A nanobody against a superfamily II helicase

The binder covers a surface of loops and neighbouring helices on a superfamily II DNA or RNA helicase from Eubacteriales, where aromatic side chains lie among small polar and charged ones. All structures and binding outcomes here come from computation, with nothing measured at the bench.

The target sequence, possibly a single domain, is: MIISENDKIQDIISGLETAYIDSNINSNLAYRPEFISNDYKKGKKVLVSIENELRKCDEFSISVAFITMSGITPLLQILKELEEKNIPGKILTTNYLNFSEPEALSKLSELKNIELKMFCTNDTTGGFHTKGYIFREQEIYKIIIGSSNMTLSAITKNREWNTKIVSTSQGKMANEILEECDIEIDKGYIKEVIYRCGR

The starting nanobody is: QVKLEESGGGLVQAGGSLRLSCAASGSTDDLLGMGWFRQAPGKEREFVADIIFDSGNTYYADSVKGRFTIYRDNYKNTVYLQMNSLKPEDTAVYYCNAADDYRGIGYWGQGTQVTVSS

In silico complex, binder last:
């Protein structure tokens, strides 16, 4: 007795469409995972994806190892618009090798809607290397994770591999990512919120 | 892999000058910037200066501001630290470092001794 090929195919399709994103709804094209990179031939930049999500979000959280002035400059106007709308945001970065720019951190700290934190450590091993961008629009979470720090090269030019995941609070992977991000921002990685500047 | 080689340290009288060099070789395309730390005997390693490659911006510790200048050679992956008006308190081993933006890791040189005599 031969098992129907259509039955196996439907089982695979159902698994791909429901269990990975939200077990209670089928994914549609607007909510499927995306690969996000800097690709000149296709006119794609990580920056554009970050800009689009910032403009739509009700709340955001960003965790990156490095922030430079040139990396935030394209985003400053959008961030000021979010300040005027009282859209809350959290930004975590590091003092790792002191390469996050003091000027960039100062600009971000001027925005009243943003909680800026710095992971400060004397540990030279097992450093902070996360690169995550989390945006909430009502009940929808859009999560970009991968290789892109908030530096101009990482969001416009370098070969960067990022994944965009769209989910709700019911998605298993999204919940795991949100929990890890909360731990990094709020509990496990910041002993003090002190920016150290060489100016 | 990135390799950093420092040079230019030595003994100098107070008020004098030295120029340190750090040459980066290897997979340098993703370096965010380069900089200097120093460590005096019995003390923690402290930040001195850095330069961010994409903006050209430079940053200095308060203790060296106005006396030290960091700059990059456009034709080489080499960064210099010009140290003027040196004081005995500047005596330390100076370490070059660099950050790889893509890998999120840092590299360190071997250090070069700077000794400022009174």
């Amino acid at each position: 007795m031969i098992i129907s090929e259509n039955d196996k195919i439907q089982d695979i399709i159902s698994g791909l469409e429901t269990a990975y994103i939200d077990s209670n709804i089928n994914s549609n094209l607007a909510y499927r995972p995306e690969f996000i990179s800097n690709d000149y031939k296709k006119g794609k930049k990580v920056l554009v994806s970050i800009e689009n999500e910032l403009r739509k979000c009700d709340e955001f959280s960003i965790s990156v190892a490095f922030i430079t002035m040139s990396g935030i400059t394209p985003l400053l106007q959008i961030l000021k618009e979010l300040e005027e709308k009282n859209i809350p945001g959290k930004i975590l970065t590091t003092n790792y090798l002191n390469f996050s720019e003091p000027e960039a951190l100062s600009k971000l700290s001027e925005l009243k809607n943003i909680e800026l934190k710095m992971f400060c450590t004397n540990d030279t091993t097992g450093g902070f290397h996360t690169k995550g961008y989390i945006f909430r629009e009502q009940e929808i979470y859009k999560i970009i994770i991968g290789s892109s720090n908030m530096t101009l090269s990482a969001i416009t030019k370098n070969r960067e591999w990022n994944t965009k995941i769209v989910s709700t609070s019911q998605g298993k992977m999204a919940n795991e990512i949100l929990e890890e991000c909360d731990i990094e921002i709020d509990k496990g990685y910041i002993k003090e919120v002190i920016y150290r500047c060489g100016r | 892999q990135v390799k950093l080689e420092e040079s230019g340290g030595g003994l100098v009288q107070a008020g004098g000058s030295l120029r340190l060099s750090c040459a980066a070789s290897g997979s340098t395309d993703d370096l965010l910037g380069m900089g200097w730390f120093r460590q005096a005997p019995g003390k923690e390693r402290e930040f001195v200066a850095d330069i961010i490659f994409d903006s050209g911006n430079t940053y200095y510790a308060d203790s060296v501001k106005g006396r030290f200048t960091i700059y990059r050679d456009n034709y080489k992956n080499t960064v210099y630290l010009q140290m003027n008006s040196l004081k005995p308190e500047d005596t330390a081993v100076y370490y070059c470092n660099a950050a790889d933006d893509y890998r999120g890791i840092g590299y360190w040189g071997q250090g070069t001794q700077v000794t400022v005599s009174s």

Numbering runs sequentially along each chain and follows no antibody scheme. Each round makes swaps in the current lead, the best binder so far.

Round 1 tries Tyr102Leu + Ile105Val, and predicted affinity shows no real departure from the current lead. In the binder's CDR3 loop, Tyr102 rests against target Ser147 and makes a backbone hydrogen bond to target Lys131, whereas leucine only grazes the surface. Position 105 is peripheral either way. A new bond from binder Ser55 to target Glu101 may offset the losses. Neither swap is kept.

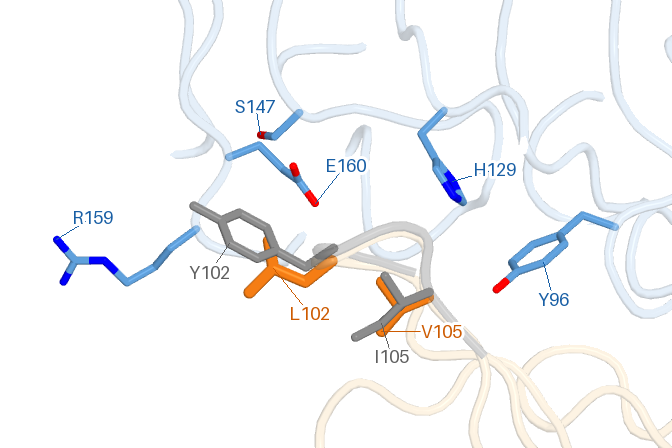
Tyr102Leu + Ile105Val near target Tyr96, His129 and Ser147, with old side chains gray, new ones orange and target residues blue. These views use one predicted model apiece and draw its polar contacts as dashes; the discussion ignores those that don't recur across predictions.

In round 2, the predicted affinity of Leu32Gly + Asp101Ser comes out far behind the current lead. Leu32 in CDR1 lies against target Phe66, Thr68 and Thr151, while Asp101 in CDR3 hydrogen-bonds to target Asn149 and Thr151. Shortening both plausibly removes that support, but the variant cannot be placed reliably on the target.

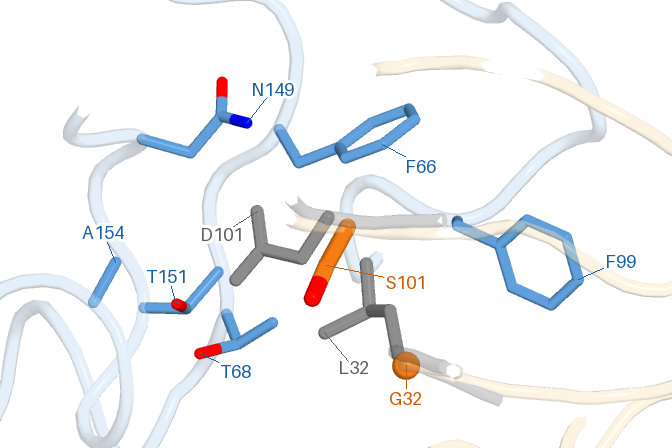
Leu32Gly + Asp101Ser beside target Phe66, Thr68, Asn149 and Thr151.

Following Tyr59Val + Gly106Trp in round 3, the complex shows severely impaired predicted binding. Tyr59 in CDR2 hydrogen-bonds to target Glu101 and leans on target Pro102, and the backbone of Gly106 in CDR3 bonds to target Tyr96. No dependable pose emerges. Valine lacks the ring and hydroxyl, and tryptophan may crowd a close backbone approach, so either could be responsible.

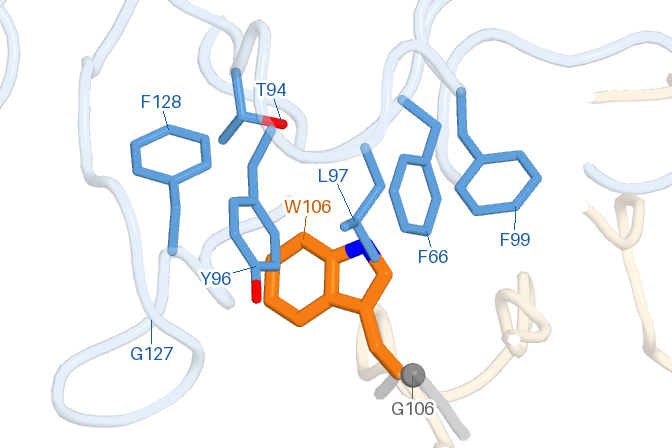
Gly106Trp with target Phe66, Tyr96, Leu97 and Phe128.

After Gly33Gln + Ala98Val in round 4, the binder is expected to bind more loosely. Gly33 in CDR1 and Ala98 in CDR3 both brush target Phe99, and the alanine also skims target Leu97. Larger side chains may not fit here, although the variant's placement is too uncertain to show this.

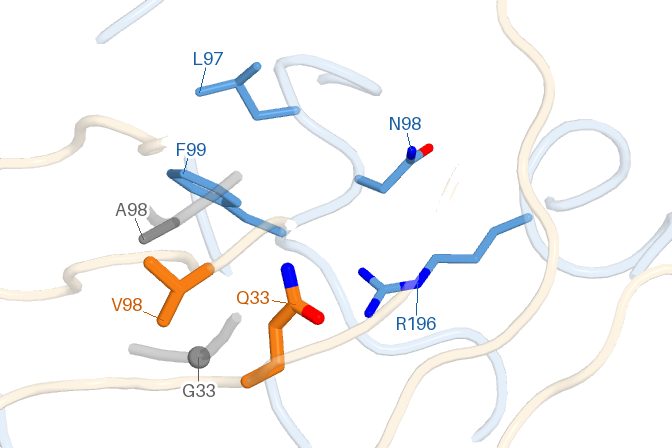
Gly33Gln + Ala98Val near target Leu97, Asn98 and Phe99.

In round 5, the predicted outcome of Ser55Asn + Ala99Leu for target engagement is an improvement. In CDR3, Ala99 touches target Phe66 and Phe99, and leucine also reaches Tyr96, plausibly filling this aromatic patch better. In CDR2, Asn55 hydrogen-bonds to target Glu101, which serine scarcely contacts. Nearby, binder Asp54 gains bonds to target Thr68, Ser153 and the Leu152 backbone, and no longer sits close to the like-charged Glu101. Binder Asn97 loses its packing against target Phe99. The credit cannot be divided, and both swaps enter the current lead.

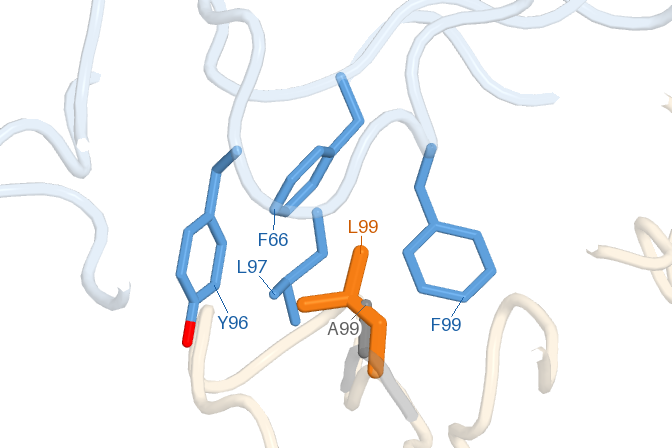
Ala99Leu among target Phe66, Tyr96, Leu97 and Phe99.

Round 6's variant, Leu32Trp + Gly104Met, has far lower predicted affinity than the current lead. Tryptophan may be too bulky for leucine's place against target Phe66, Thr68 and Thr151. Methionine adds bulk in CDR3, where glycine now lightly touches target Phe66, Tyr96 and His129. Without a trustworthy pose, crowding remains an inference.

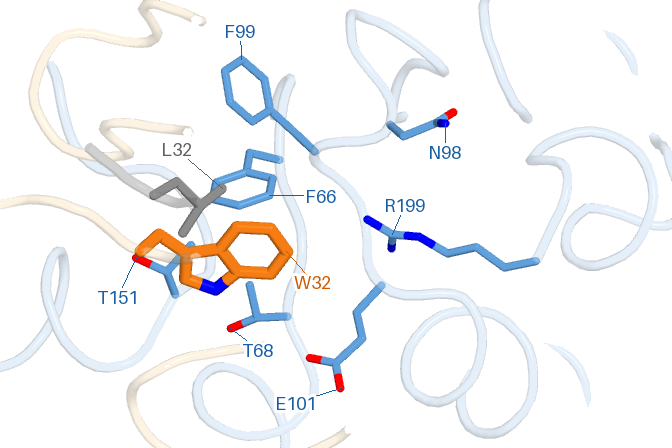
Leu32Trp with target Phe66, Thr68 and Thr151.

Round 7 tries Asp54Ile + Leu99Met, and predicted affinity shows a steep decline. Isoleucine cannot reproduce aspartate's side-chain hydrogen bonds to target Thr68, Leu152 and Ser153, while methionine retains hydrophobic character for the aromatic patch. Chemistry points toward position 54, but the variant has no reliable pose to confirm it.

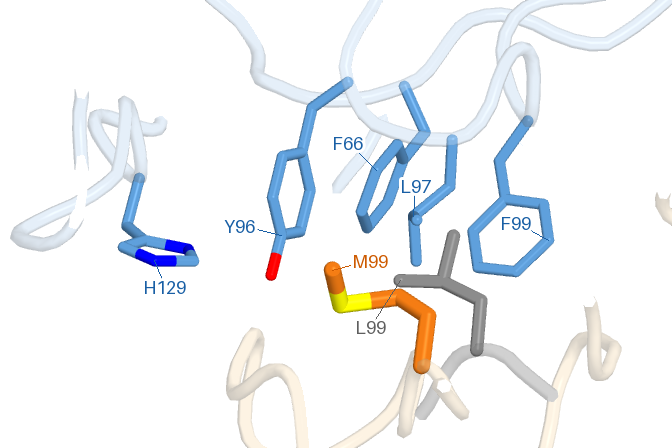
Leu99Met beside target Phe66, Tyr96, Phe99 and His129.

In round 8, the predicted affinity of Asp50Asn + Gly104Asn comes out ahead of the current lead. Asn50 in CDR2 stays against target Phe99 and adds a hydrogen bond to the backbone of target Asn98, perhaps because an amide can donate where a carboxylate cannot. Asn104 replaces glycine's faint contacts, packing against target Ala65 and Phe66 and bonding to target Asn149 and the Phe128 backbone. Binder Asp101 also gains a backbone bond to target Lys131. Either swap may contribute, and both are carried forward.

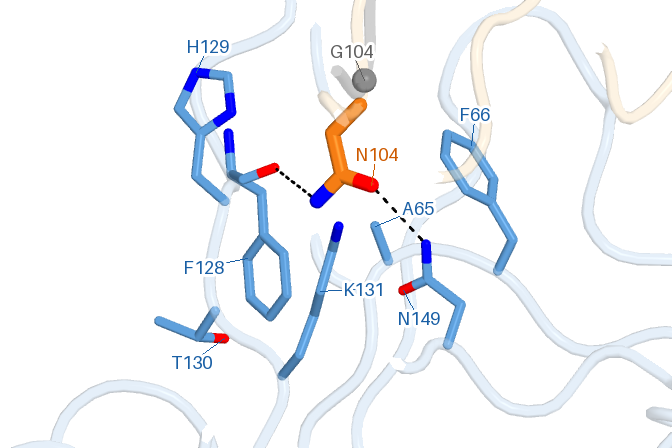
Gly104Asn among target Ala65, Phe66, Phe128 and Asn149.

Following Asp30Ser + Arg103Gln in round 9, the complex shows essentially unchanged predicted binding. Before and after, position 30 in CDR1 only skims target Asn158, and position 103 in CDR3 only skims target His129 and Lys131. These charges seem to contribute little, and the current lead stands.

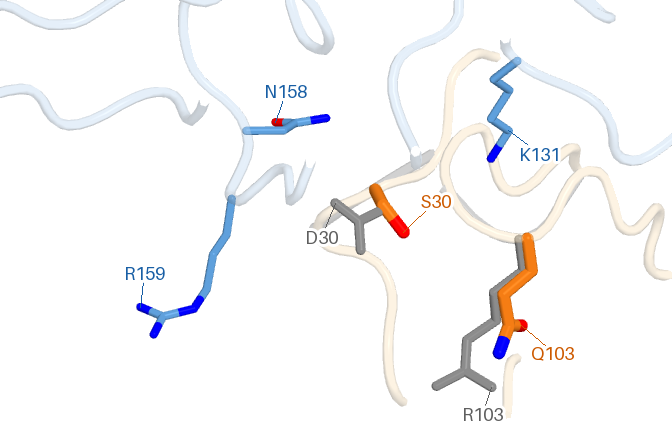
Asp30Ser + Arg103Gln near target Lys131, Asn158 and Arg159.

After Leu99Val + Asp101Thr in round 10, the binder is expected to hold more loosely. Valine keeps target Phe66 and Phe99 but trades Tyr96 for Leu97. Threonine preserves the bonds to target Lys131 and Asn149 but loses the one to Thr151, along with aspartate's packing. The shorter reach of either branched side chain could explain the decline.

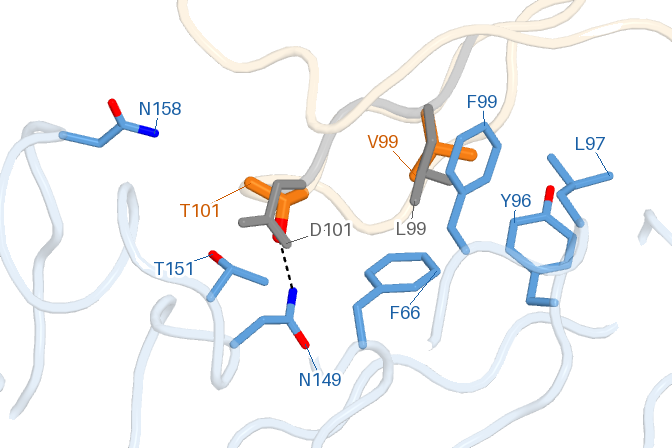
Leu99Val + Asp101Thr with target Tyr96, Leu97, Asn149 and Thr151.

In round 11, the predicted outcome of Gly35Arg + Asn55Gln for target engagement is a large loss. Gly35 in CDR1 lies just within reach of target Phe99, where a long, charged arginine may find no room. Glutamine could also disturb the bond from binder position 55 to target Glu101. The modelled complex is too uncertain to distinguish these possibilities.

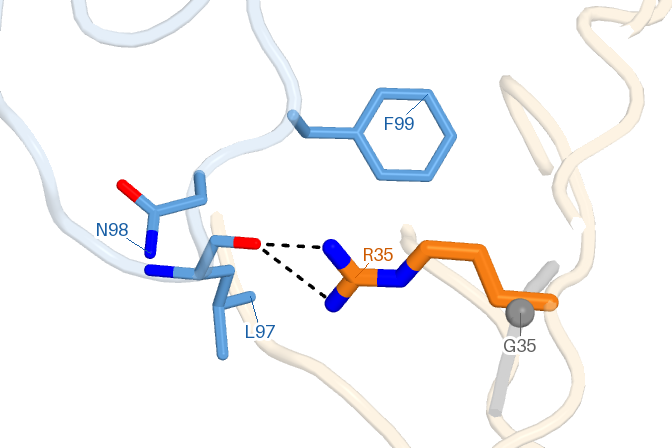
Gly35Arg beside target Leu97, Asn98 and Phe99.

Round 12's variant, Asp54Gly + Asn104Ala, has far lower predicted affinity than the current lead. Aspartate bonds to target Thr68, Ser70, Ser153 and the Leu152 backbone, whereas glycine makes no lasting contact. Alanine still meets target Phe66 but gives up the bonds to Phe128 and Asn149. Binder Asp101 and Tyr102 also lose their backbone bonds to target Lys131. Stripping two polar networks together probably accounts for the size of the drop.

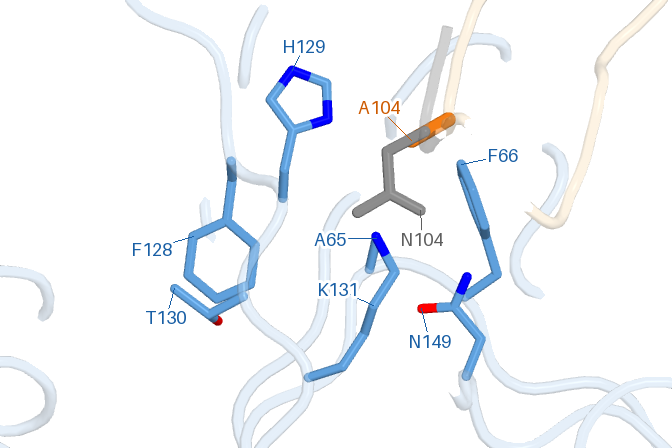
Asn104Ala with target Phe66, Phe128, Lys131 and Asn149.

Round 13 tries Asp29Glu + Leu99Met, and predicted affinity stays about level with the current lead. Either acid at position 29 in CDR1 merely grazes target Asn158. Methionine keeps leucine's aromatic partners and adds target Leu97, while binder Leu32 loses its packing against target Thr68. This tolerance suggests that Asp54Ile is the main problem in round 7. Neither swap is kept.

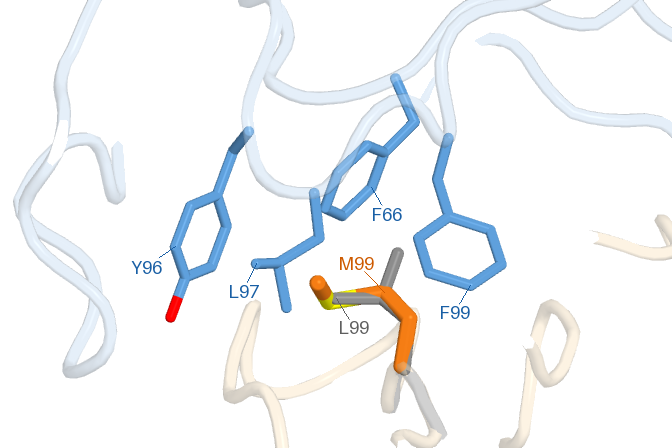
Leu99Met among target Phe66, Tyr96, Leu97 and Phe99.

In round 14, the predicted affinity of Asp54Glu comes out ahead of the current lead. Glutamate retains the bonds to target Thr68, Ser70, Ser153 and the Leu152 backbone, adds one to the Ser153 backbone, and gains packing against target Thr68 and Thr151. Binder Asn55 now also touches and bonds to target Ser70. This lone swap earns the credit, probably because an extra methylene seats the same carboxylate more snugly among hydrogen-bond donors. It is carried forward.

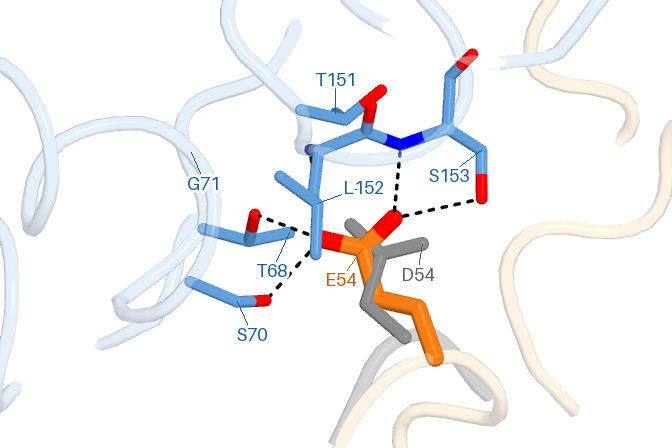
Asp54Glu among target Thr68, Ser70, Thr151, Leu152 and Ser153.

Following Gly35Val + Glu54Leu in round 15, the complex shows severely impaired predicted binding. Leucine cannot sustain glutamate's bonds to target Thr68, Ser70, Leu152 and Ser153, and valine adds bulk near target Phe99. No credible pose results, so both explanations are tentative, though they agree with earlier swaps at these positions.

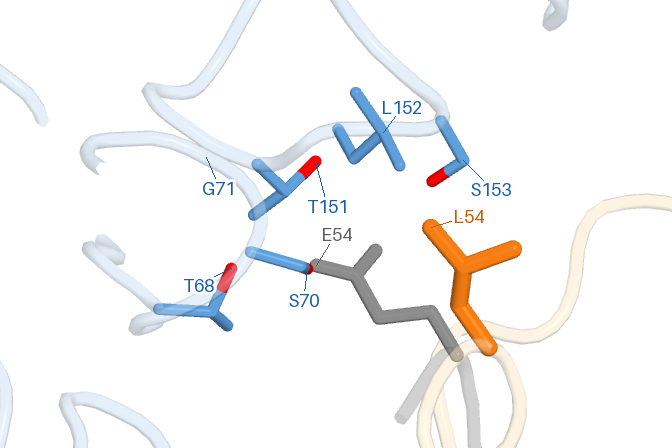
Glu54Leu beside target Thr68, Ser70, Leu152 and Ser153.

The best design overall comes from round 14. It carries Asp50Asn + Asp54Glu + Ser55Asn + Ala99Leu + Gly104Asn, has a confidently modelled interface, and is predicted to bind far better than the starting nanobody.

Its sequence is: QVKLEESGGGLVQAGGSLRLSCAASGSTDDLLGMGWFRQAPGKEREFVANIIFENGNTYYADSVKGRFTIYRDNYKNTVYLQMNSLKPEDTAVYYCNALDDYRNIGYWGQGTQVTVSS

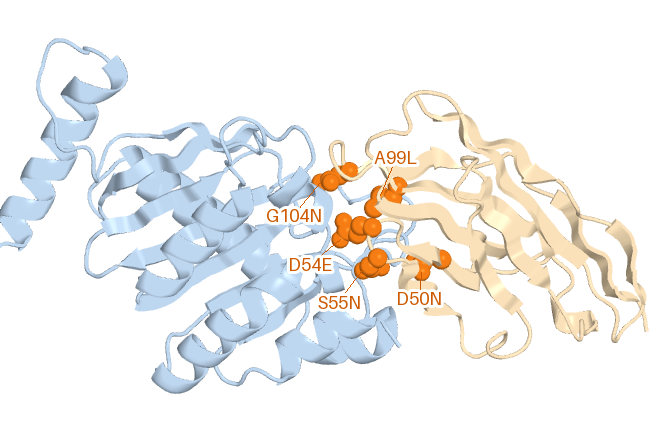
The whole final complex, with the target pale blue, the binder pale orange and side chains that differ from the start as orange spheres.

Against this target, the predictions favor hydrophobic packing flanked by hydrogen bonds. Binder position 99 suits leucine or methionine, long enough to span target Phe66, Tyr96 and Phe99. Position 54 suits an acid, preferably glutamate, facing the hydroxyls and backbone around target Thr68, Ser70 and Ser153. Asparagines at binder positions 50, 55 and 104 add hydrogen bonds, although none is tested alone. Binder Leu32, Tyr59 and Asp101 appear worth retaining, and the unvaried framework residues Phe37, Phe47 and Trp108 cover target Leu97 and Asn98.

Binder positions 29, 30, 102, 103 and 105 tolerate the swaps tried. With the caution that paired swaps share the blame, the predictions argue against nonpolar residues at 54 or 104, drastic size changes at 32, and added bulk at Gly33, Gly35, Ala98 or Gly106 of the binder.